An antibody Fv against the nucleoid-associated protein CT_335

The surface this antibody covers on CT_335, a nucleoid-associated protein from Chlamydiaceae, consists of helical stretches near both ends of the target chain and its C-terminal tail. It mixes charged side chains with methionines and aromatic rings. All structures and outcomes here are computed predictions, and none has been checked in the laboratory.

Target sequence: MGSGYAKKKKEAKLMERQFMEMEASLEQKRFSGEAGNGLVSVTINGKCDLVDVRIKPDCLDPEDPEVVADLFRAAFKAAKAALDSEMSAMQMGMPF

Starting design: VH: QVQLVQSGGGVVQPGRSLKLSCLASGYTFIFAIMNWVKQRPGRGLEWIGRILTYNGKTHYNQDFKDRFTISRDKSKNTLYLQMNSLRPEDTAVYYCARINPSGTIDWGQGTLVTVSS VL: DIQMTQSPSTLSASVGDRVTITCKASENVKSYLSWYQQKPGKAPKLLIYGASLLETGVPSRFSGSGSGTDFTLTISSLQPDDFATYYCGQINSAPLTFGQGTKVEVK

Here is the predicted structure of the unmutated complex.
Amino acid sequence: MGSGYAKKKKEAKLMERQFMEMEASLEQKRFSGEAGNGLVSVTINGKCDLVDVRIKPDCLDPEDPEVVADLFRAAFKAAKAALDSEMSAMQMGMPF
Amino acid sequence: QVQLVQSGGGVVQPGRSLKLSCLASGYTFIFAIMNWVKQRPGRGLEWIGRILTYNGKTHYNQDFKDRFTISRDKSKNTLYLQMNSLRPEDTAVYYCARINPSGTIDWGQGTLVTVSS
Amino acid sequence: DIQMTQSPSTLSASVGDRVTITCKASENVKSYLSWYQQKPGKAPKLLIYGASLLETGVPSRFSGSGSGTDFTLTISSLQPDDFATYYCGQINSAPLTFGQGTKVEVK
């Protein structure tokens, strides 16, 4: 009877449970990005759902609506990069 | 309990393309490592490649890299294998497999692809 | 690429025999080695993971040992249900690689 078998088995199951709990908590995580020195701010959760968008009136121009659209795309890209950076680091920490 | 249900196989002529599907049902690990494995009749297991489900990063066996593409749709919990320029030697059963954080592996039931003229 | 070499390729045995199958990796795979059983027309079935851990529902007559490069699957007392082909496979690094298989058949 291997003295380390039970310990090794428990560690494998703990790893599985920890990842399941982390996945369950993704909706509560928040990742933000900004564009235009804060004119547009986008916040997404760990499942990449849009949680909040904040737009300062300074970037709203009825004669050039692409300004706010471009700022939104840039802010979202920044938020997505933050999310991807954290989640990729977690996945790289997996033993396989 | 996770199950991997495969579909999309069939008989095709050489030079054609085919897209295989692997639906994960039950609880899905967003950080899972999903794989495709080929088994020719009466032969052993040959790894095609894998995809990390979170970021979509792929790694391929060089023998398949130029003709086969692995992708996934996170919203549908579905893994795909796009096979192009099919040859008779691509005739095989294709398995999807998930590597869990514990190191255990779940296998799909397999999908038969037959390439003949 | 990490090559996995199984021995023997074919093994003839009788019910009740102790069966030993070996797997050698060309490079250190730590304990990231699995053993699979496959019967004709069926998907591979996981028996052992982490070199020595028994998957749920697998009979205790199956055991795995080894680490690094040398691994062994043992069936302590072969049963009729155990006539099948067995594969080792490593998940330490891509590309994932498998042994060529060991067919355990009726003597």
């Amino acid at each position: 009877m291997g003295s380390g078998y039970a310990k090794k088995k428990k560690e494998a199951k703990l790893m599985e449970r920890q990842f399941m709990e982390m996945e369950a908590s993704l909706e509560q995580k928040r990742f933000s990005g900004e564009a235009g020195n804060g004119l547009v701010s986008v916040t997404i959760n760990g499942k990449c759902d849009l949680v909040d968008v904040r737009i300062k009136p300074d970037c709203l121009d009825p004669e050039d609506p692409e300004v706010v659209a471009d700022l939104f795309r840039a802010a979202f890209k920044a938020a997505k990069a933050a999310l991807d950076s954290e989640m990729s680091a977690m996945q790289m920490g997996m033993p396989f | 309990q996770v199950q991997l249900v495969q579909s999309g196989g069939g008989v095709v002529q050489p030079g054609r393309s085919l897209k295989l599907s692997c639906l994960a049902s039950g609880y899905t690990f967003i950080f899972a490592i999903m794989n495709w494995v080929k088994q020719r009749p009466g032969r052993g297991l040959e790894w095609i490649g894998r995809i990390l489900t979170y970021n979509g990063k792929t790694h391929y066996n060089q023998d398949f890299k130029d003709r086969f593409t692995i992708s996934r749709d996170k919203s549908k919990n579905t893994l795909y294998l796009q096979m192009n320029s099919l040859r008779p030697e691509d005739t095989a059963v294709y398995y999807c497999a998930r590597i869990n954080p514990s190191g255990t592996i779940d296998w799909g039931q397999g999908t038969l692809v037959t390439v003949s003229s | 690429d990490i090559q996995m070499t199984q021995s023997p390729s074919t093994l003839s045995a009788s019910v009740g025999d102790r069966v030993t199958i070996t797997c050698k990796a060309s490079e250190n795979v730590k304990s990231y080695l699995s053993w699979y059983q496959q019967k004709p027309g069926k998907a591979p079935k996981l028996l052992i993971y982490g070199a020595s851990l028994l998957e749920t529902g697998v009979p205790s007559r199956f055991s795995g040992s080894g680490s690094g490069t040398d691994f062994t699957l043992t069936i302590s007392s072969l049963q009729p249900d155990d006539f099948a082909t067995y594969y080792c496979g490593q998940i330490n690094s891509a590309p994932l690689t498998f042994g060529q298989g060991t067919k355990v058949e009726v003597k």

H: and L: mark the binder's heavy and light chains, numbered sequentially along each chain rather than by an antibody scheme. Residues without a prefix belong to the target. Each variant is made from, and compared with, the current lead, which at first is the starting design.

1. What does L:p.Leu53Thr do in CDR-L2, where the leucine rests against Tyr5, Lys8 and Lys9? The variant is expected to be a much weaker binder, and it cannot be placed reliably on the target. Leucine probably covers the tyrosine ring and the hydrocarbon stems of the lysines in a way that shorter, more polar threonine cannot.

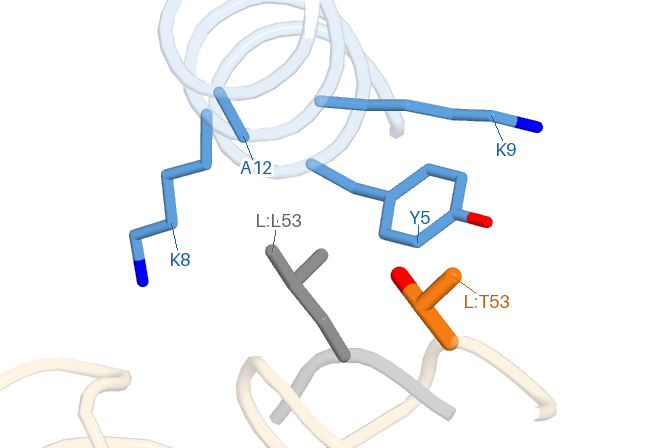
L:p.Leu53Thr beside Tyr5, Lys8, Lys9 and Ala12, with the old side chain gray, the new one orange and the target's residues blue. Only one of the repeated predictions is pictured each time, with dashes for its possible hydrogen bonds; a bond that most other predictions lack is treated as absent in the text.

2. H:Phe31 in CDR-H1 lies among Phe19, Met22, Glu23, Met87, Met90 and Gln91, while H:Gly103 in CDR-H3 grazes Phe96. How does H:p.Phe31Leu with H:p.Gly103Leu fare? The pair is expected to hurt, and the binding mode becomes uncertain. Leucine may underfill the ring's site, or the replacement for glycine may crowd its loop.

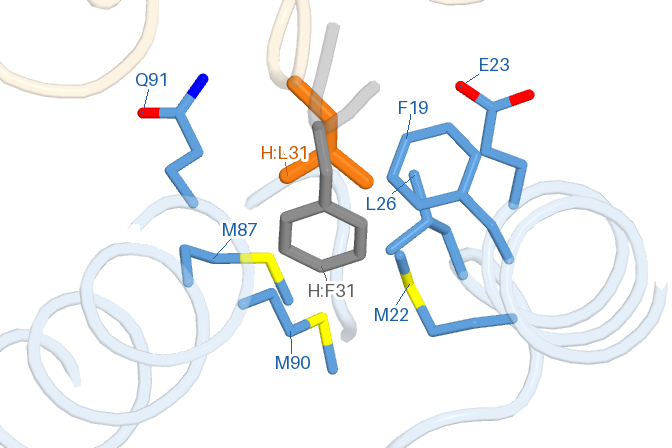
H:p.Phe31Leu among Phe19, Met22, Met87 and Met90.

3. What follows from H:p.Thr28Tyr, H:p.Phe31Pro and L:p.Ser52Phe? Besides the broadly engaged phenylalanine, they replace a threonine skimming Glu23 and a serine skimming Tyr5 and Lys8. The modelled interface deteriorates sharply, leaving no dependable arrangement. Proline removes the ring and constrains the backbone, a plausible cause, though the added aromatics may contribute.

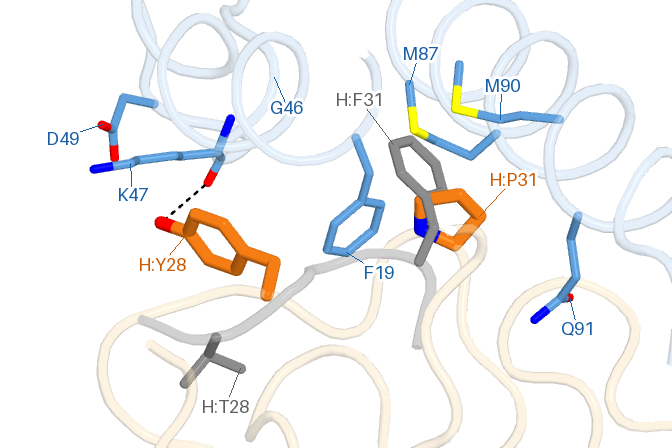
H:p.Phe31Pro and H:p.Thr28Tyr with Phe19, Lys47, Met87 and Met90.

4. H:Phe29 has no steady target contact, H:Ala32 hydrogen-bonds through its backbone to Gln91, and H:Pro101 meets Met15, Glu16, Phe19 and Met94. What happens with H:p.Phe29His, H:p.Ala32Gly and H:p.Pro101Met? They are expected to reduce affinity, and the model settles on no clear placement. Gaining a glycine and losing a proline could loosen both loops.

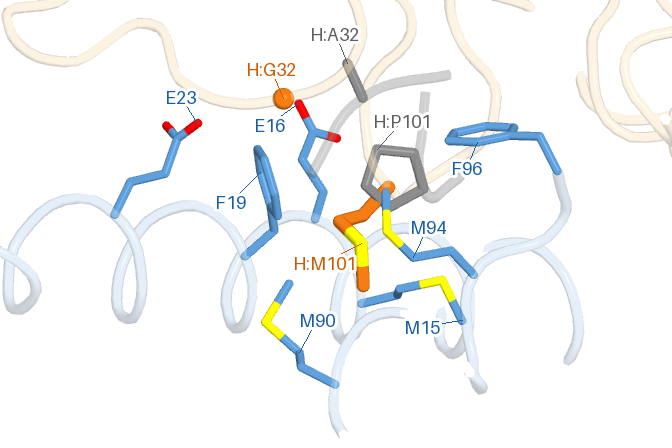
H:p.Pro101Met and H:p.Ala32Gly with Met15, Glu16, Phe19 and Met94.

5. How do H:p.Tyr54Phe, L:p.Tyr49Arg and L:p.Gly50Asn change matters? H:Tyr54 in CDR-H2 hydrogen-bonds to Asp84 and leans on Met87, framework residue L:Tyr49 brushes Lys9 and Ala12, and the L:Gly50 backbone bonds to Lys8. The combination is expected to hurt badly, with no trustworthy complex emerging. Phenylalanine lacks the hydroxyl that can bond to Asp84, and arginine brings positive charge near the lysines, so either could be responsible.

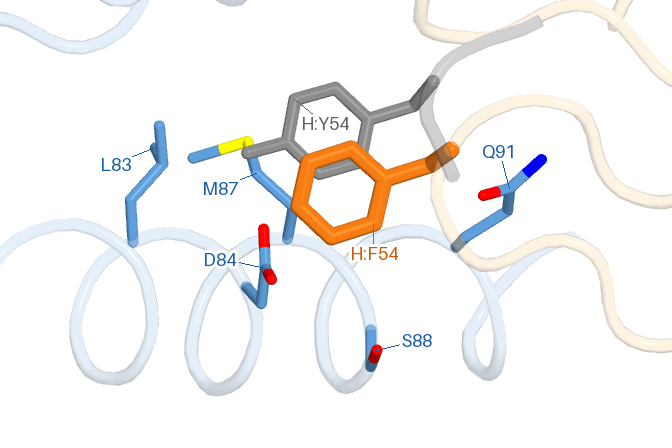
H:p.Tyr54Phe beside Asp84, Met87, Ser88 and Gln91.

6. What if L:p.Leu53Tyr puts a ring against Tyr5, Lys8 and Lys9, while H:p.Phe29Asn changes a residue with no regular target contact? A weaker binder is expected, and its position is unresolved. Tyrosine may fit the leucine's site poorly, or losing the phenylalanine may unsettle CDR-H1 from within.

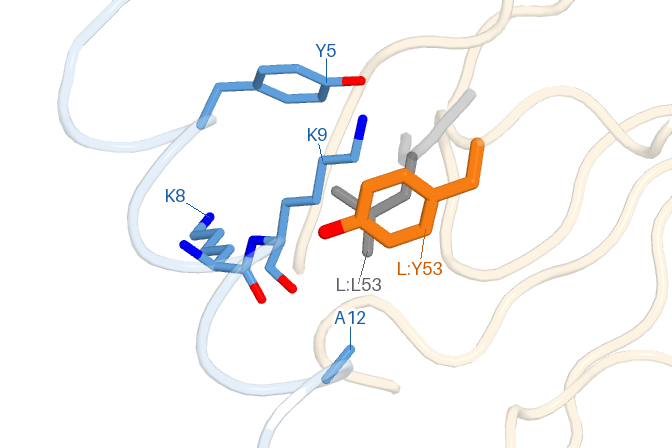
L:p.Leu53Tyr with Tyr5, Lys8, Lys9 and Ala12.

7. H:Ile99 presses against Phe96, L:Ser31 just reaches Lys8, and L:Gly50 makes its backbone bond to that lysine. Where do H:p.Ile99Leu, L:p.Ser31Ala and L:p.Gly50Asp lead? The modelled interface deteriorates, and the new contacts cannot be trusted. Aspartate might seem suited to lysine, but this position may need glycine's small size or backbone freedom. The other mutations could matter too.

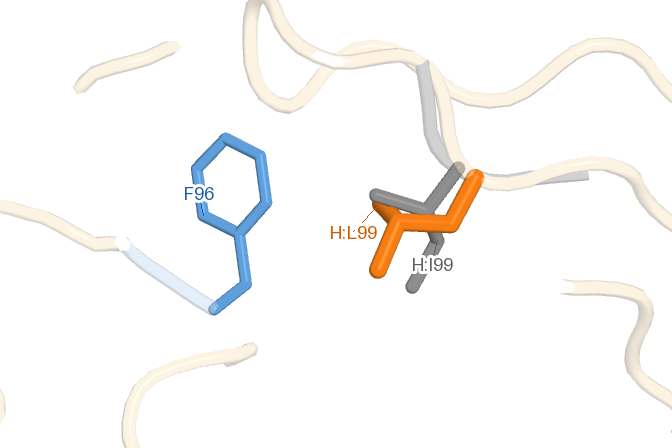
H:p.Ile99Leu beside Phe96, with the variant laid onto the earlier design's pose.

8. What does H:p.Ile30Phe make of a position that contacts Glu23 and Leu26? Predicted affinity is essentially unchanged, and the current lead stays. The ring keeps those neighbours and adds Lys47 and Met87, while H:Arg50 and L:Leu96 reach Phe96. However, H:Tyr54 gives up Asp84, hydrogen bond included, as it meets Gln91. Gains and losses appear to cancel.

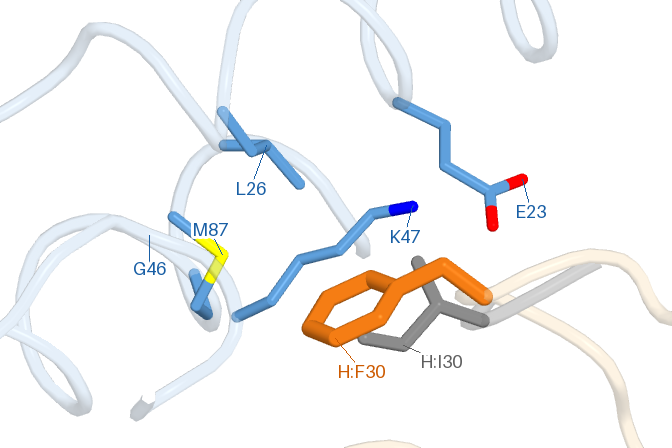
H:p.Ile30Phe among Glu23, Leu26, Lys47 and Met87.

9. L:Leu53 covers Tyr5, Lys8 and Lys9, and the backbone of L:Leu54 bonds to Tyr5 and Lys9. How does the target receive L:p.Leu53Gln with L:p.Leu54Tyr? Affinity is expected to fall steeply, and no convincing complex forms in the model. A polar amide probably substitutes poorly for leucine, although the tyrosine's share is unknown.

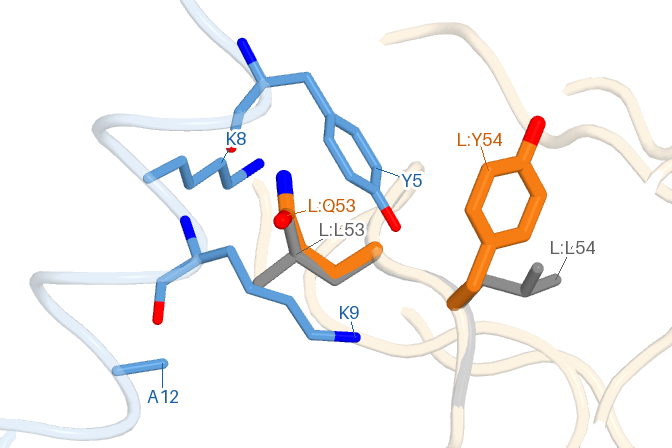
L:p.Leu53Gln and L:p.Leu54Tyr with Tyr5, Lys8 and Lys9, the variant laid onto the earlier design's pose.

10. What comes of H:p.Pro101Arg and L:p.Leu53Pro, at the proline beside Met15, Glu16, Phe19 and Met94 and the leucine beside Tyr5, Lys8 and Lys9? The variant is expected to bind far more weakly, in no well-defined orientation. Arginine could pair with Glu16, but its other neighbours would be nonpolar, and the new proline may distort CDR-L2.

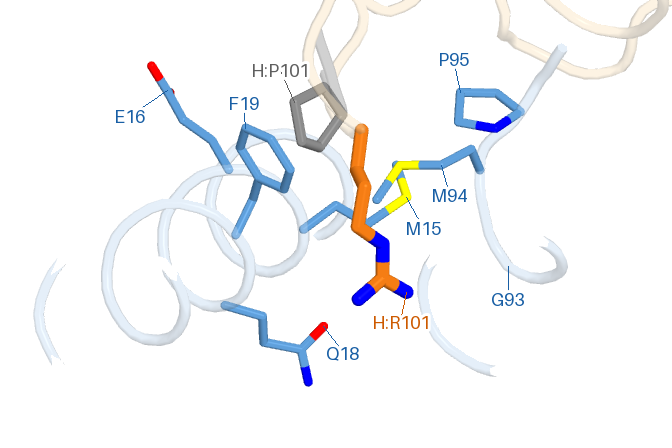
H:p.Pro101Arg with Met15, Glu16, Phe19 and Met94.

11. What results when H:p.Ile30Phe, at the contact with Glu23 and Leu26, joins L:p.Leu53Thr, at the contact with Tyr5, Lys8 and Lys9? The modelled interface deteriorates severely and loses its defined geometry. Both have been tried alone, which points to threonine as the cause, with phenylalanine unable to compensate.

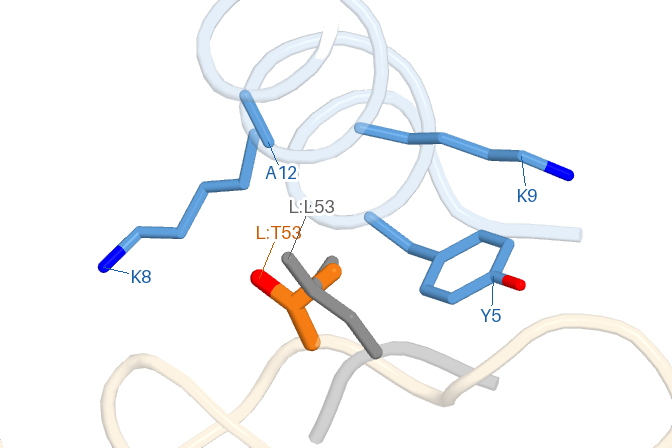
L:p.Leu53Thr next to Tyr5, Lys8, Lys9 and Ala12.

12. In CDR-L1, L:Ser31 lightly touches Lys8 and L:Tyr32 lies against Pro95 and Phe96. What is the effect of L:p.Ser31Asp with L:p.Tyr32Ile? They are expected to enhance affinity, and this variant becomes the current lead. Aspartate forms a salt bridge with Lys8, while isoleucine keeps Phe96 but releases Pro95. H:Phe31 also leaves Met22. The charge pair is the likeliest benefit, though it is not tested alone.

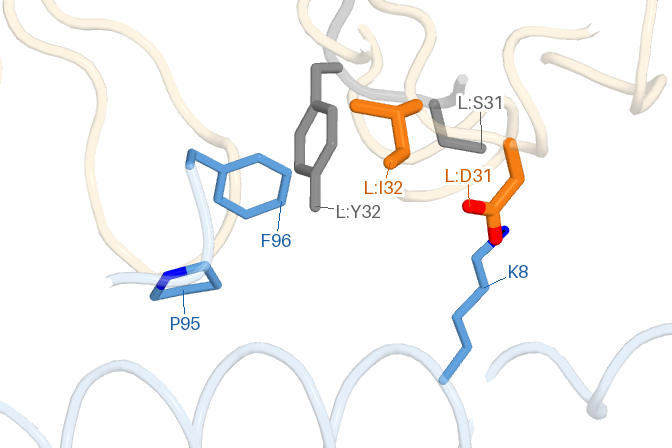
L:p.Tyr32Ile and L:p.Ser31Asp with Lys8, Pro95 and Phe96.

13. What do H:p.Asn55Leu, H:p.Gly103Phe and L:p.Tyr49Trp bring? The old residues now make only glancing contacts, respectively with Ser88 and Gln91, with Phe96, and with Lys9 and Ala12. The set is expected to hurt. Leucine does engage Asp84 and Ser88, phenylalanine Pro95 and Phe96, and tryptophan Lys9 and Ala12. Yet L:Gly50 loses its bond to Lys8, H:Ser102 leaves Ala12, and H:Ile33 leaves Met94. The added bulk seems to displace existing interactions.

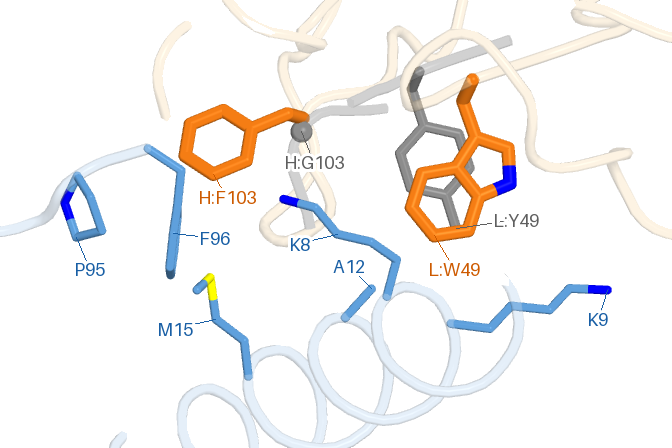
L:p.Tyr49Trp and H:p.Gly103Phe with Lys9, Ala12, Pro95 and Phe96.

14. H:Phe31 currently spans Phe19, Glu23, Met87, Met90 and Gln91, L:Leu53 covers Tyr5, Lys8 and Lys9, and L:Ile91 in CDR-L3 meets Phe96. How do H:p.Phe31Ile, L:p.Leu53Gly and L:p.Ile91Met compare? This is expected to be a weaker binder. Methionine retains Phe96, but isoleucine drops Met87 and Gln91 while gaining Met22. Glycine only skims Tyr5 and Lys8, and L:Leu54 loses its bond to Lys9. New heavy-chain hydrogen bonds to Glu23 and Gln91 apparently cannot repay the lost packing.

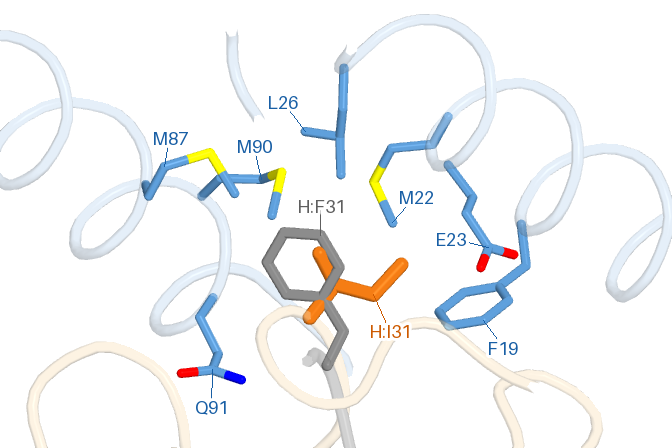
H:p.Phe31Ile among Phe19, Met22, Glu23, Met87 and Met90.

15. What about H:p.Tyr27Leu and H:p.Ile30Thr? The tyrosine has no lasting target contact, and the isoleucine now only grazes Glu23, Leu26 and Gln91. The modelled interface deteriorates. The binder shifts, leaving leucine still out of contact and threonine brushing Lys47. H:Phe31 gains Met22 and Leu26, and H:Arg50 bonds to the Phe96 backbone. However, the hydrogen bonds from H:Ala32 to Gln91 and from H:Tyr54 to Asp84 disappear, which may explain the decline.

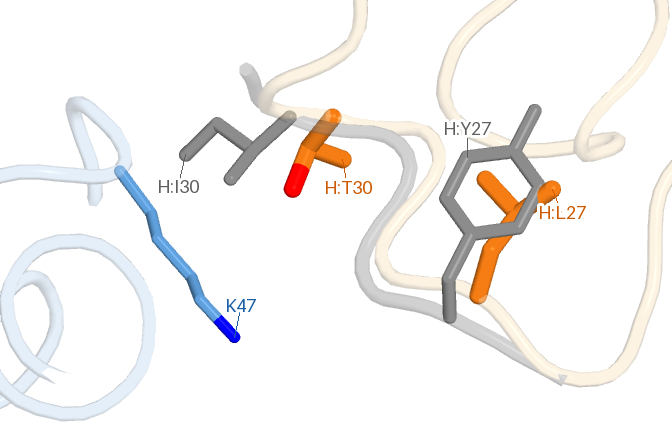
H:p.Ile30Thr and H:p.Tyr27Leu with Lys47, the old binder laid onto the new pose.

16. How does H:p.Tyr27Leu, away from the target, behave alongside H:p.Asn100Gly and L:p.Ser52Met? The asparagine skims Glu16 and Phe96, and the serine skims Tyr5 and Lys8. The trio is expected to help and is carried into the current lead. Methionine lies along Gly4, Tyr5 and Lys8, glycine just reaches Phe96, and leucine remains out of contact. H:Phe31 regains Met22 but leaves Glu23, Met90 and Gln91. Flexible, nonpolar methionine plausibly extends the cover over the helix, though no mutation can take sole credit.

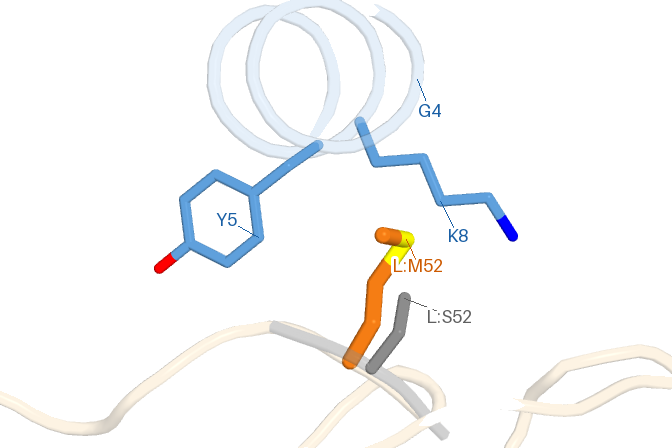
L:p.Ser52Met with Gly4, Tyr5 and Lys8.

17. What does H:p.Ile30Thr do by itself, now that the isoleucine merely brushes Gln91? The modelled interface improves, making this the current lead. Threonine touches Gln91 just as lightly, so its own contacts do not explain the gain. H:Thr28 now meets Phe19 and H:Phe31 recovers Met90, suggesting that the loop settles differently. The same mutation belonged to the setback in variant 15, so its value seems to depend on its surroundings.

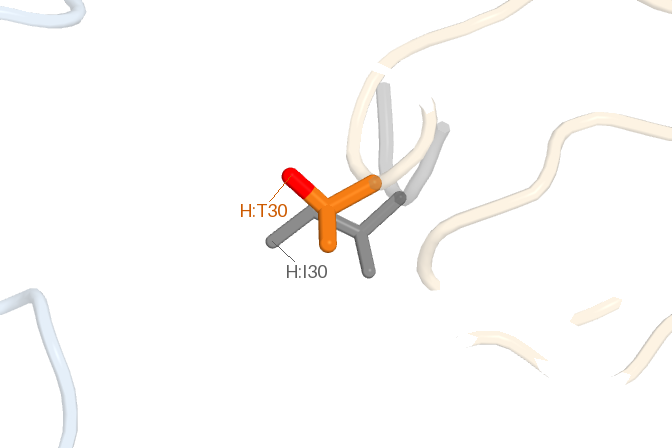
H:p.Ile30Thr, with no target residue close enough to be drawn.

18. H:Thr28 contacts Phe19 and hydrogen-bonds to Glu23. H:Tyr54 bonds to Asp84 and, through its backbone, to Gln91, while lying against Met87 and Ser88. L:Leu53 still covers Tyr5, Lys8 and Lys9. What happens under H:p.Thr28Arg, H:p.Tyr54Thr and L:p.Leu53Phe? They are expected to reduce affinity greatly, and no reliable placement remains. Several established contacts change at once, so the blame cannot be divided.

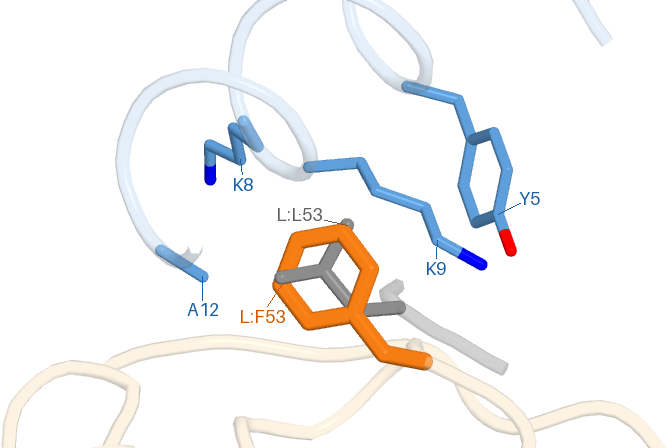
L:p.Leu53Phe beside Tyr5, Lys8, Lys9 and Ala12.

The best design is variant 17, which has a confidently modelled interface and is expected to be a much stronger binder than the start. It carries H:p.Tyr27Leu, H:p.Ile30Thr, H:p.Asn100Gly, L:p.Ser31Asp, L:p.Tyr32Ile and L:p.Ser52Met.

Final design: VH: QVQLVQSGGGVVQPGRSLKLSCLASGLTFTFAIMNWVKQRPGRGLEWIGRILTYNGKTHYNQDFKDRFTISRDKSKNTLYLQMNSLRPEDTAVYYCARIGPSGTIDWGQGTLVTVSS VL: DIQMTQSPSTLSASVGDRVTITCKASENVKDILSWYQQKPGKAPKLLIYGAMLLETGVPSRFSGSGSGTDFTLTISSLQPDDFATYYCGQINSAPLTFGQGTKVEVK

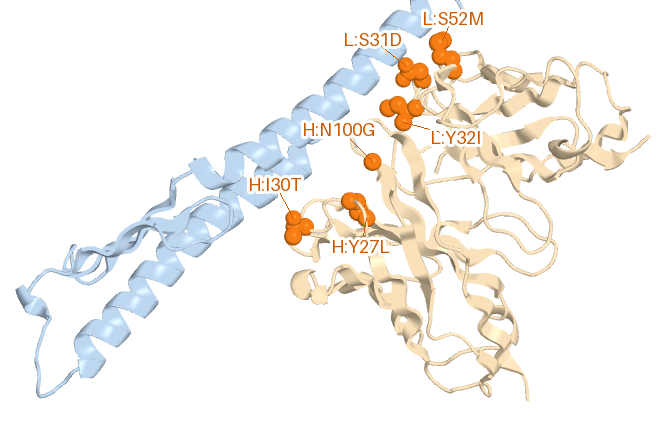
The whole final complex, with the target pale blue, the binder pale orange and the side chains that differ from the start as orange spheres.

Around Tyr5, Lys8 and Lys9, the predictions favor nonpolar cover with an acidic partner for Lys8. The clearest case is L:Leu53, since every variant replacing it fares worse, including one that changes nothing else. L:Met52 and L:Asp31 complete this patch, although each arrives with other mutations.

On the heavy chain, the predictions favor an aromatic ring at H:Phe31 against Phe19, Met22, Leu26, Met87 and Met90, and a tyrosine at H:Tyr54 that can bond to Asp84. Compact H:Pro101 sits against Phe19, small hydroxyl residues H:Thr28 and H:Ser102 bond to Glu23 and Glu16, and backbone groups hold Gln91. In the tail, Phe96 is surrounded by the aliphatic H:Ile33, H:Ile99, L:Ile32 and L:Ile91. Threonine is favored at H:30 in the final setting, apparently for an indirect reason.

The predictions argue against replacing L:Leu53 and, on the looser evidence of combined mutations, against changing H:Phe31, H:Tyr54, H:Pro101 or the glycines L:Gly50 and H:Gly103. They also discourage adding bulk where the new contacts cost existing hydrogen bonds.